Side-chain swaps in a minibinder against the flagellar protein FliT

The site on FliT, a flagellar protein from Bacillaceae, poses a problem of mixed chemistry: its helices display leucines and isoleucines among charged side chains, so a binder must cover nonpolar surface while accommodating groups that prefer water. The starting design is a 90-residue helical minibinder that meets the site mainly through its first helix. All structures and binding outcomes here are predictions, with no affinity measurements behind them.

Target sequence: MSPLERFYETTAKLVQVLEGTFDRDEKILLLDKLLAERDVLLKEIKRPDPEEAELAEKVIKLNQKLDTLLAKEKTLIQKDLKDLKNRKEKSDMYQNPYASVSVDGMFYDKRN

Starting binder: QDIWNFIEQIREMNAFNQVYIITLIIGLKYKKKMEKAEEEEDEEKLEEIEEELEEAMEEFEIIQEELKDGDPEAKDKFKKNKKELKELLQ

Predicted structure:
């Protein structure tokens, strides 16, 4: 199997992982492993033969799909980090309300 | 030029893919750190982790540029983040 064929297969596995039902921890570690394997294959890839032109085009198109899926995962992790940061800001605000000892009475009067 | 364009194109695409995985590794590492600190109810640790994350996100853009240039220091920084994540997942 040529390095280009192996690169295509590894790219397909990356897409399968991203489209699959893996737990996020396992997904990210699998992606890292597969991308490391692909990076090695990239060093072996030479100028495609004319007979490999169709495979080269398939690789580019499949990697465009991979890029889209990875960008979505990046967005999701960035949102999680943002949510965790906002949660800390909420925690700081909750500490301040407890400094107002009469919040309990006011809370019941307005909510009841 | 189609052949030359392919090699340059796939190298560039691979570099972007590596940038995405670096972001995922760093993000997951800090998510796990924050979850552990929350479980332990350690507010000071949570604040420290948030400050580390902000510094790491600023450094991330530098790692991205270095990785595109093939800088060995970028690989070392990436390796370090992967090792730390694996320790947290144990």
């Amino acid at each position: 199997m040529s390095p280009l064929e192996r690169f295509y297969e590894t790219t397909a596995k990356l897409v399968q992982v991203l489209e699959g039902t893996f737990d996020r921890d396992e997904k990210i570690l699998l992606l890292d492993k597969l991308l490391a394997e692909r990076d090695v294959l990239l060093k072996e890839i030479k100028r495609p033969d004319p007979e490999e032109a169709e495979l080269a085009e398939k690789v580019i198109k499949l990697n465009q799909k991979l890029d889209t899926l990875l960008a979505k995962e990046k967005t999701l992790i960035q949102k999680d980090l943002k949510d965790l940061k906002n949660r800390k800001e909420k925690s700081d605000m909750y500490q301040n309300p407890y400094a107002s000892v009469s919040v309990d009475g006011m809370f019941y009067d307005k909510r009841n | 030029q189609d052949i030359w364009n392919f090699i340059e194109q796939i190298r560039e695409m691979n570099a972007f893919n590596q940038v995405y995985i670096i972001t995922l590794i760093i993000g997951l590492k800090y998510k796990k750190k924050m979850e552990k600190a929350e479980e332990e109810e350690d507010e000071e640790k949570l604040e420290e982790i948030e400050e580390e994350l902000e510094e790491a996100m600023e450094e991330f853009e530098i790692i991205q540029e270095e990785l595109k240039d093939g800088d060995p220091e970028a690989k070392d920084k990436f390796k370090k983040n992967k090792k730390e994540l694996k320790e947290l997942l144990q």

Each design applies its swaps to the current lead, initially the starting binder.

1. Together, p.Ile3Pro, p.Ile10Met and p.Asn14Gln produce tighter predicted binding. Binder Met10 keeps target Phe7 and Leu42 and exchanges Ile60 for Leu4 and Ile45. Binder Gln14 retains hydrogen bonds to target Arg38 and Asp39 and adds one to the Leu35 backbone, while binder position 3 stays peripheral. Longer, flexible side chains may fit this stretch better, though no swap is isolated. All three are carried forward.

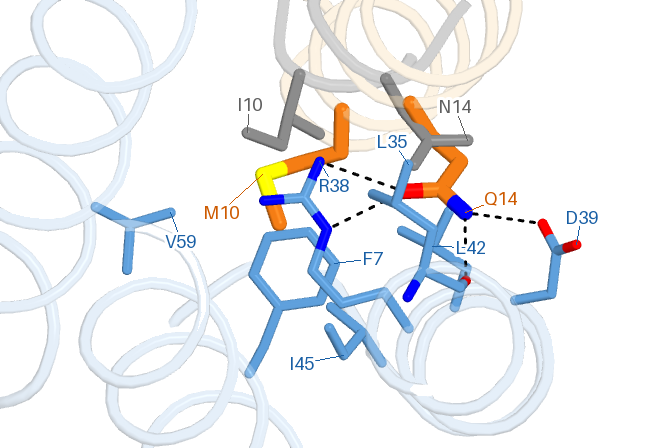
The p.Ile10Met and p.Asn14Gln swaps near target Phe7, Leu35, Arg38 and Leu42, with old side chains gray, new ones orange and target residues blue. Dashes in these pictures mark polar contacts in a single prediction; some don't hold up in repeat predictions, and the text doesn't count them.

2. Checked in silico, p.Met13Gln, p.Gln14Asn and p.Lys31Phe look like a large downgrade. Binder Gln13 hydrogen-bonds to target Asn63 but gives up methionine's packing on Ile60. Binder Asn14 loses the bond to target Asp39, and binder Phe31 cannot keep the salt bridge to target Asp80. The binder also shifts on the target, further obscuring each swap's share.

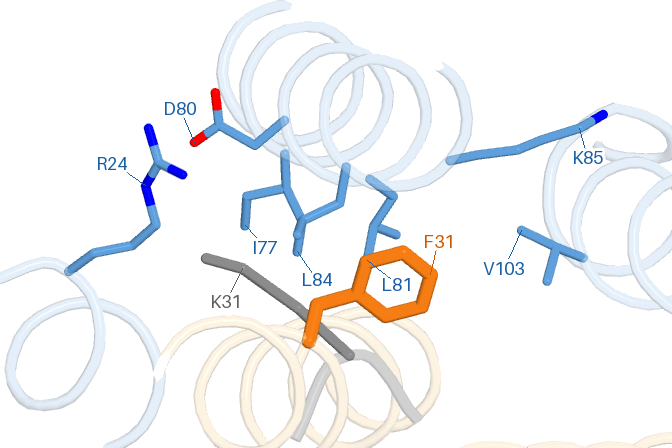
The p.Lys31Phe swap near target Asp80, Leu81 and Leu84.

3. With p.Ile7Leu, p.Ile25Ala and p.Lys75Val in place, predicted binding is about the same as for the current lead. Binder Leu7 covers more of the target loop, from Ile45 to Arg47, whereas binder Ala25 withdraws from target Ile28 and Asp32. Binder position 75 makes no lasting contact either way. Gains and losses may cancel, and the swaps are not kept.

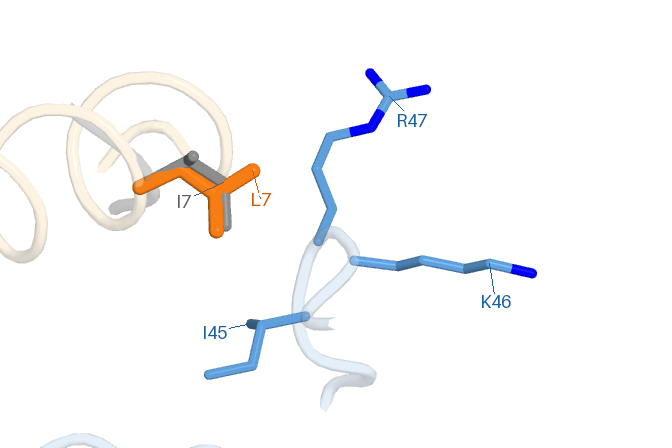
The p.Ile7Leu swap beside target Ile45, Lys46 and Arg47.

4. The modeled complex suggests that p.Pro3Leu, p.Leu28Gly and p.Glu61Pro loosen binding. Binder Leu3 gains target Pro48, but binder Gly28 loses packing on target Asp25 and Ile28. Binder Pro61 forfeits a salt bridge to target Lys74 and a hydrogen bond to Gln78. Glycine and proline within helices may also destabilize the fold.

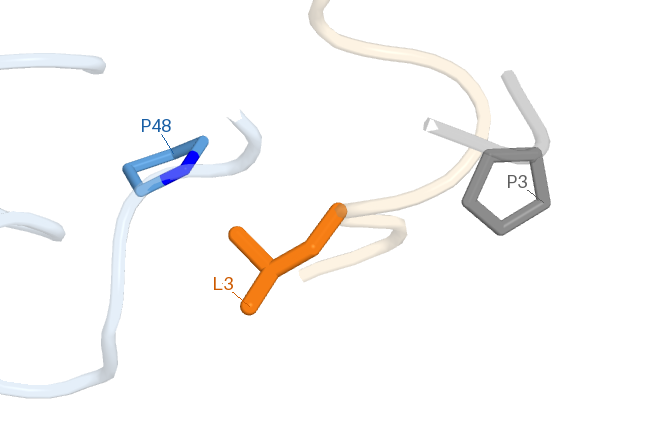
The p.Pro3Leu swap beside target Pro48, with the old binder laid onto the new pose.

5. Relative to the current lead, p.Ile7Phe, p.Met10Ile and p.Gln14Asp are predicted to disfavor complex formation. Binder Asp14 pairs with target Arg38 but sits near the like charge of Asp39 and loses the Leu35 backbone bond. Binder Ile10 leaves target Leu4, Leu42 and Ile45 for Val59 and Ile60, and binder Phe7 trades target Lys46 for Ile45. A neutral amide plausibly suits the adjacent opposite charges better than an acid does.

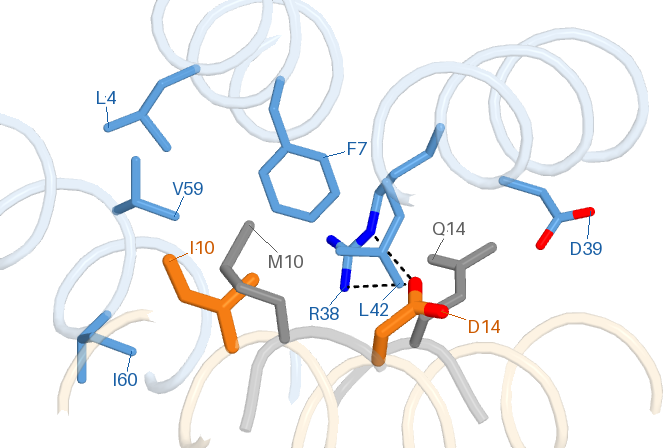
The p.Met10Ile and p.Gln14Asp swaps near target Phe7, Arg38, Asp39 and Leu42.

6. What p.Phe6Arg, p.Ile21Val and p.Leu53Ile produce is much weaker predicted binding. Binder Arg6 gains a salt bridge to target Glu57 but abandons nonpolar Leu4, Pro48 and Ala56. The shorter binder Val21 loses target Asp32 and Leu70, while binder Ile53 still meets target Leu81. Reduced hydrophobic burial is a likely cause.

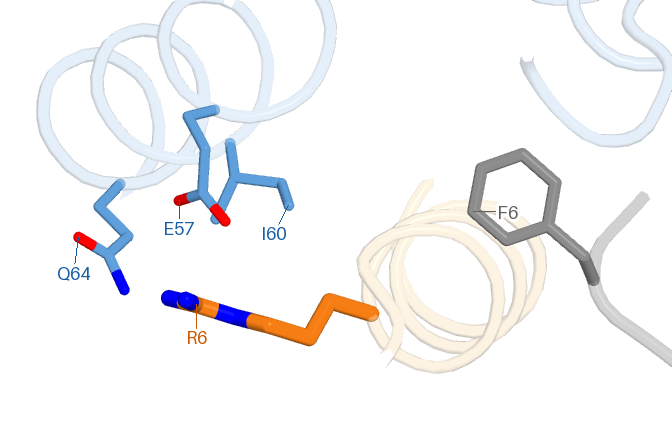
The p.Phe6Arg swap near target Glu57 and Ile60, with the old binder laid onto the new pose.

7. Assessed in silico, p.Lys31Ile, p.Glu35Leu and p.Glu43Gln make no clear difference. Binder positions 31 and 43 lose salt bridges to target Asp80 and Lys88, respectively, but packing on target Leu81 and Leu84 persists, and a positive charge near target Arg24 disappears. These ion pairs may contribute little overall. The current lead stays.

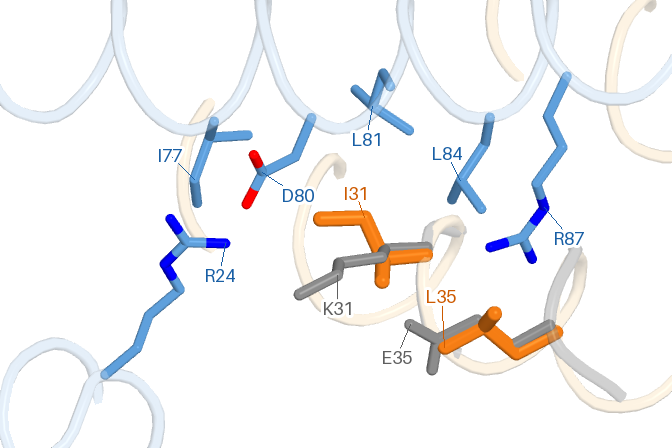
The p.Lys31Ile and p.Glu35Leu swaps near target Arg24, Asp80, Leu81 and Leu84.

8. With p.Arg11Glu and p.Glu38Leu in place, predicted binding is stronger than for the current lead. Binder Glu38 only grazes the target, whereas Leu38 rests against target Leu84 and Lys88. Binder position 11 remains marginal to target Leu42. Added nonpolar packing is a plausible explanation, although the charge reversal may also matter. Both swaps are carried forward.

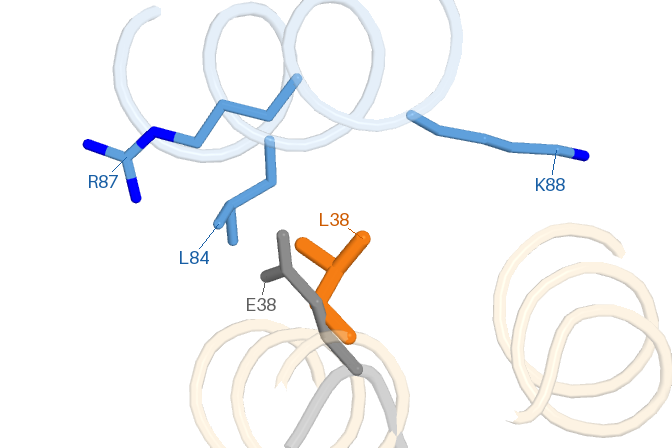
The p.Glu38Leu swap near target Leu84, Arg87 and Lys88.

9. The modeled complex suggests that p.Tyr30Ile and p.Met34Tyr loosen binding. Binder position 30 hardly engages target Leu81 in either form. Binder Tyr34 keeps target Leu84 and adds Lys85, but binder Leu38 loses its own contact with target Leu84, so the ring may crowd its neighbor one helical turn away.

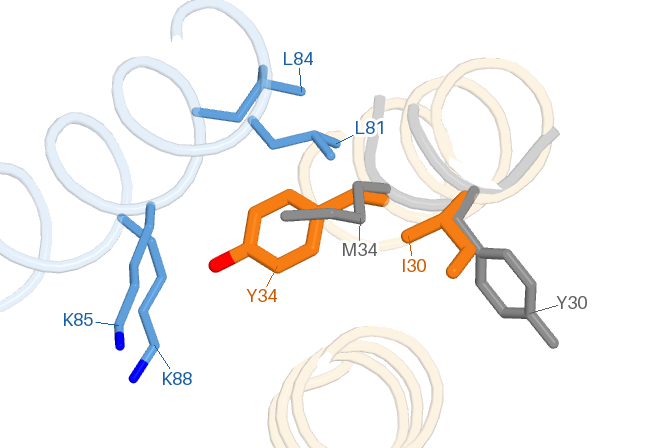
The p.Met34Tyr and p.Tyr30Ile swaps near target Leu81, Leu84 and Lys85.

10. Relative to the current lead, p.Asn17Ser, p.Gln18Glu and p.Lys31Tyr are predicted to favor complex formation. Binder Tyr31 adds target Leu81 to its contacts with Asp80 and Leu84 and removes the like charge near target Arg24, which may help. Binder Ser17 keeps hydrogen bonds to target Asn63 and Asp67 but sheds asparagine's other contacts, and binder Glu18 turns a hydrogen bond with target Asp39 into a possible repulsion. The contacts thus explain the gain only partly. All three swaps are carried forward.

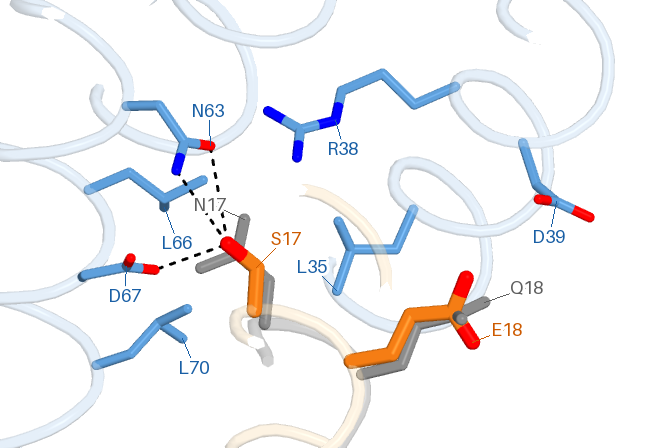
The p.Asn17Ser and p.Gln18Glu swaps near target Asp39, Asn63 and Asp67.

11. Together, p.Tyr20Leu and p.Ile25Ala produce weaker predicted binding. Binder Leu20 keeps target Asp67 and Leu70 but no longer reaches Ala71 or Lys74, and binder Ala25 loses target Asp32. Because the same alanine is tolerated among the swaps of design 3, loss of the tyrosine is the likelier cause.

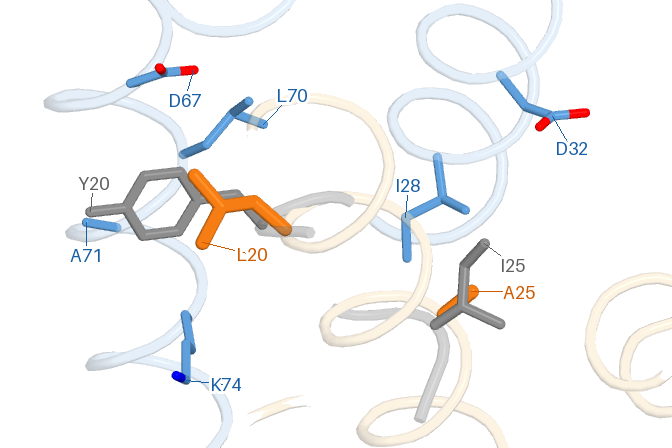
The p.Tyr20Leu and p.Ile25Ala swaps near target Asp32, Leu70, Ala71 and Lys74.

12. Checked in silico, p.Tyr20Phe, p.Ile21Met and p.Gly27Val look like a major downgrade. Lacking the hydroxyl, binder Phe20 loses target Lys74, and binder Met21 exchanges target Leu70 for Ile28. Binder Val27 gains target Ile77 and Gln78, while binder Glu61 loses its hydrogen bond to that glutamine. New bulk may disturb a close fit, but the swaps cannot be separated.

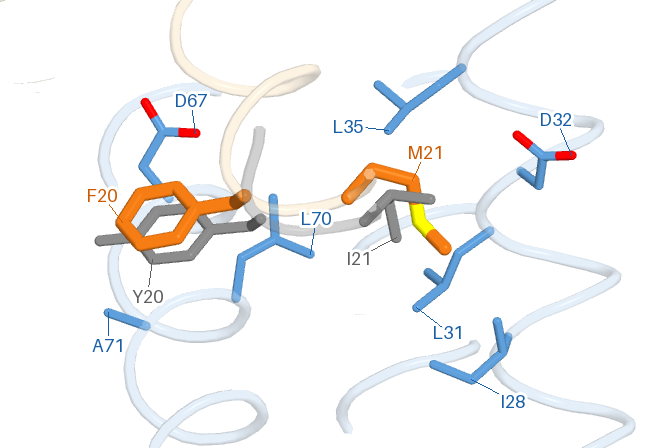
The p.Ile21Met and p.Tyr20Phe swaps near target Ile28, Leu35 and Leu70.

13. With p.Gln9Ile, p.Met13Gln and p.Ile21Phe in place, predicted binding is far weaker than for the current lead. Binder Ile9 gains target Ile60, but binder Gln13 trades packing on target Phe7 and Ile60 for a backbone hydrogen bond. Binder Phe21, like valine and methionine there, loses target Leu70. Both polarity at binder position 13 and altered shape at 21 may be costly.

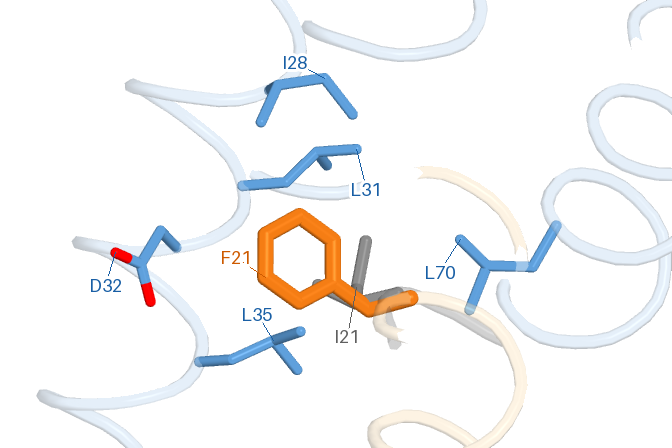
The p.Ile21Phe swap among target Ile28, Leu31, Leu35 and Leu70.

14. The modeled complex suggests that p.Met10Gln, p.Leu28Tyr and p.Leu53Ile greatly loosen binding. Binder Gln10 hydrogen-bonds to target Asn63 and meets Ile45 but loses Leu42 and Val59. Binder Tyr28 leaves target Asp25 for Arg24, Ile77 and a hydrogen bond to Glu73. The new bonds may not repay the burial of polar groups. Binder Ile53 keeps target Leu81, yet it also figures in design 6 and cannot be assumed harmless.

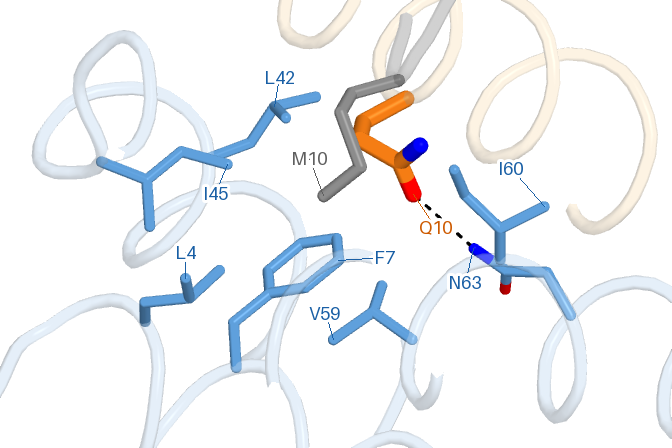
The p.Met10Gln swap near target Phe7, Leu42, Val59 and Asn63.

15. Relative to the current lead, p.Phe6Gly, p.Tyr31Arg and p.Glu35Asp are predicted to strongly disfavor complex formation. Binder Gly6 vacates target Pro48 and Ala56. Binder Arg31 forms a salt bridge with target Asp80, and binder Asp35 leaves target Leu84 to form one with Arg24. As in design 6, new ion pairs apparently fail to offset lost nonpolar contact.

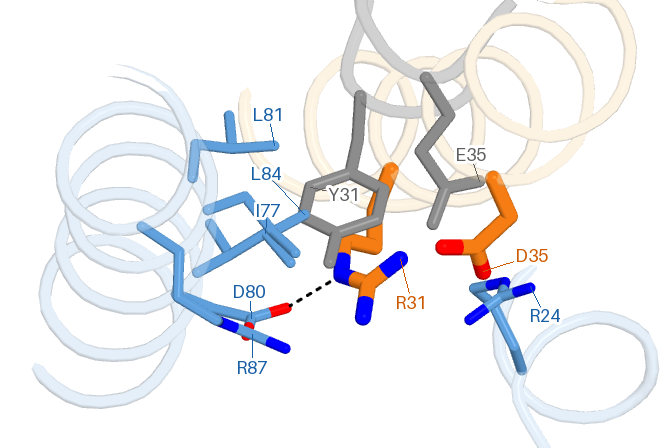
The p.Tyr31Arg and p.Glu35Asp swaps near target Arg24, Asp80 and Leu84.

16. What p.Gln14Ile, p.Tyr20Gly and p.Leu24Val produce is weaker predicted binding. Binder Ile14 touches target Phe7 and Leu42 but cannot keep the hydrogen bonds to Leu35 and Arg38. Binder Gly20 surrenders nearly all of tyrosine's packing, and binder Val24 exchanges target Ile28 and Lys74 for Leu70 and Ile77. The missing amide and ring probably both contribute.

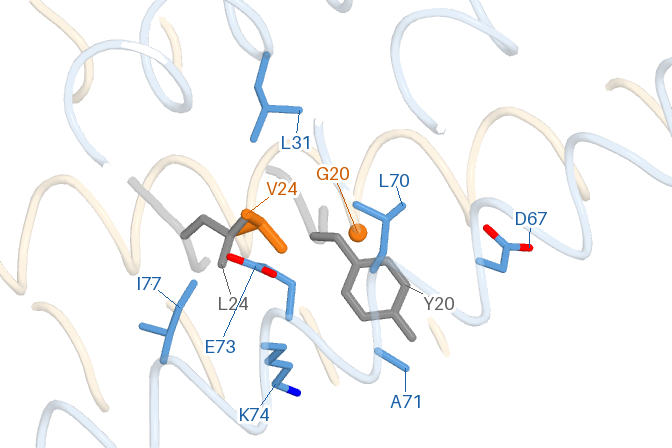
The p.Leu24Val and p.Tyr20Gly swaps near target Leu70, Glu73, Lys74 and Ile77.

Design 10 is the best overall and is predicted to bind far better than the start, with a confidently modeled interface. It carries p.Ile3Pro, p.Ile10Met, p.Arg11Glu, p.Asn14Gln, p.Asn17Ser, p.Gln18Glu, p.Lys31Tyr and p.Glu38Leu.

Final binder: QDPWNFIEQMEEMQAFSEVYIITLIIGLKYYKKMEKALEEEDEEKLEEIEEELEEAMEEFEIIQEELKDGDPEAKDKFKKNKKELKELLQ

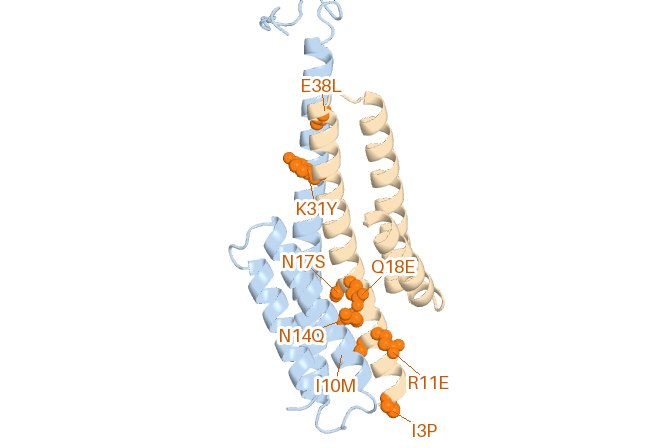
The final complex, with the target pale blue, the binder pale orange and side chains that differ from the start as orange spheres.

The predictions favor a binder whose first helix presents a long nonpolar face with a polar interruption, although grouped swaps make each preference an inference. On the binder, that means Phe6 against target Pro48 and Ala56, and methionines at 10 and 13 around target Phe7. Binder Tyr20 spans target Asp67 to Lys74, binder Ile21 bridges target Leu35 and Leu70, and binder Leu28 covers target Ile28. Binder Tyr31, Met34 and Leu38 gather around target Leu84. The polar interruption is best served by neutral hydrogen-bonding groups: binder Gln14 for target Arg38 and the Leu35 backbone, and binder Ser17 for target Asn63 and Asp67. The predictions disfavor glutamine at binder positions 10 and 13, reshaping positions 20 and 21, glycine or proline in place of well-engaged helical side chains, and salt bridges gained at the expense of hydrophobic packing.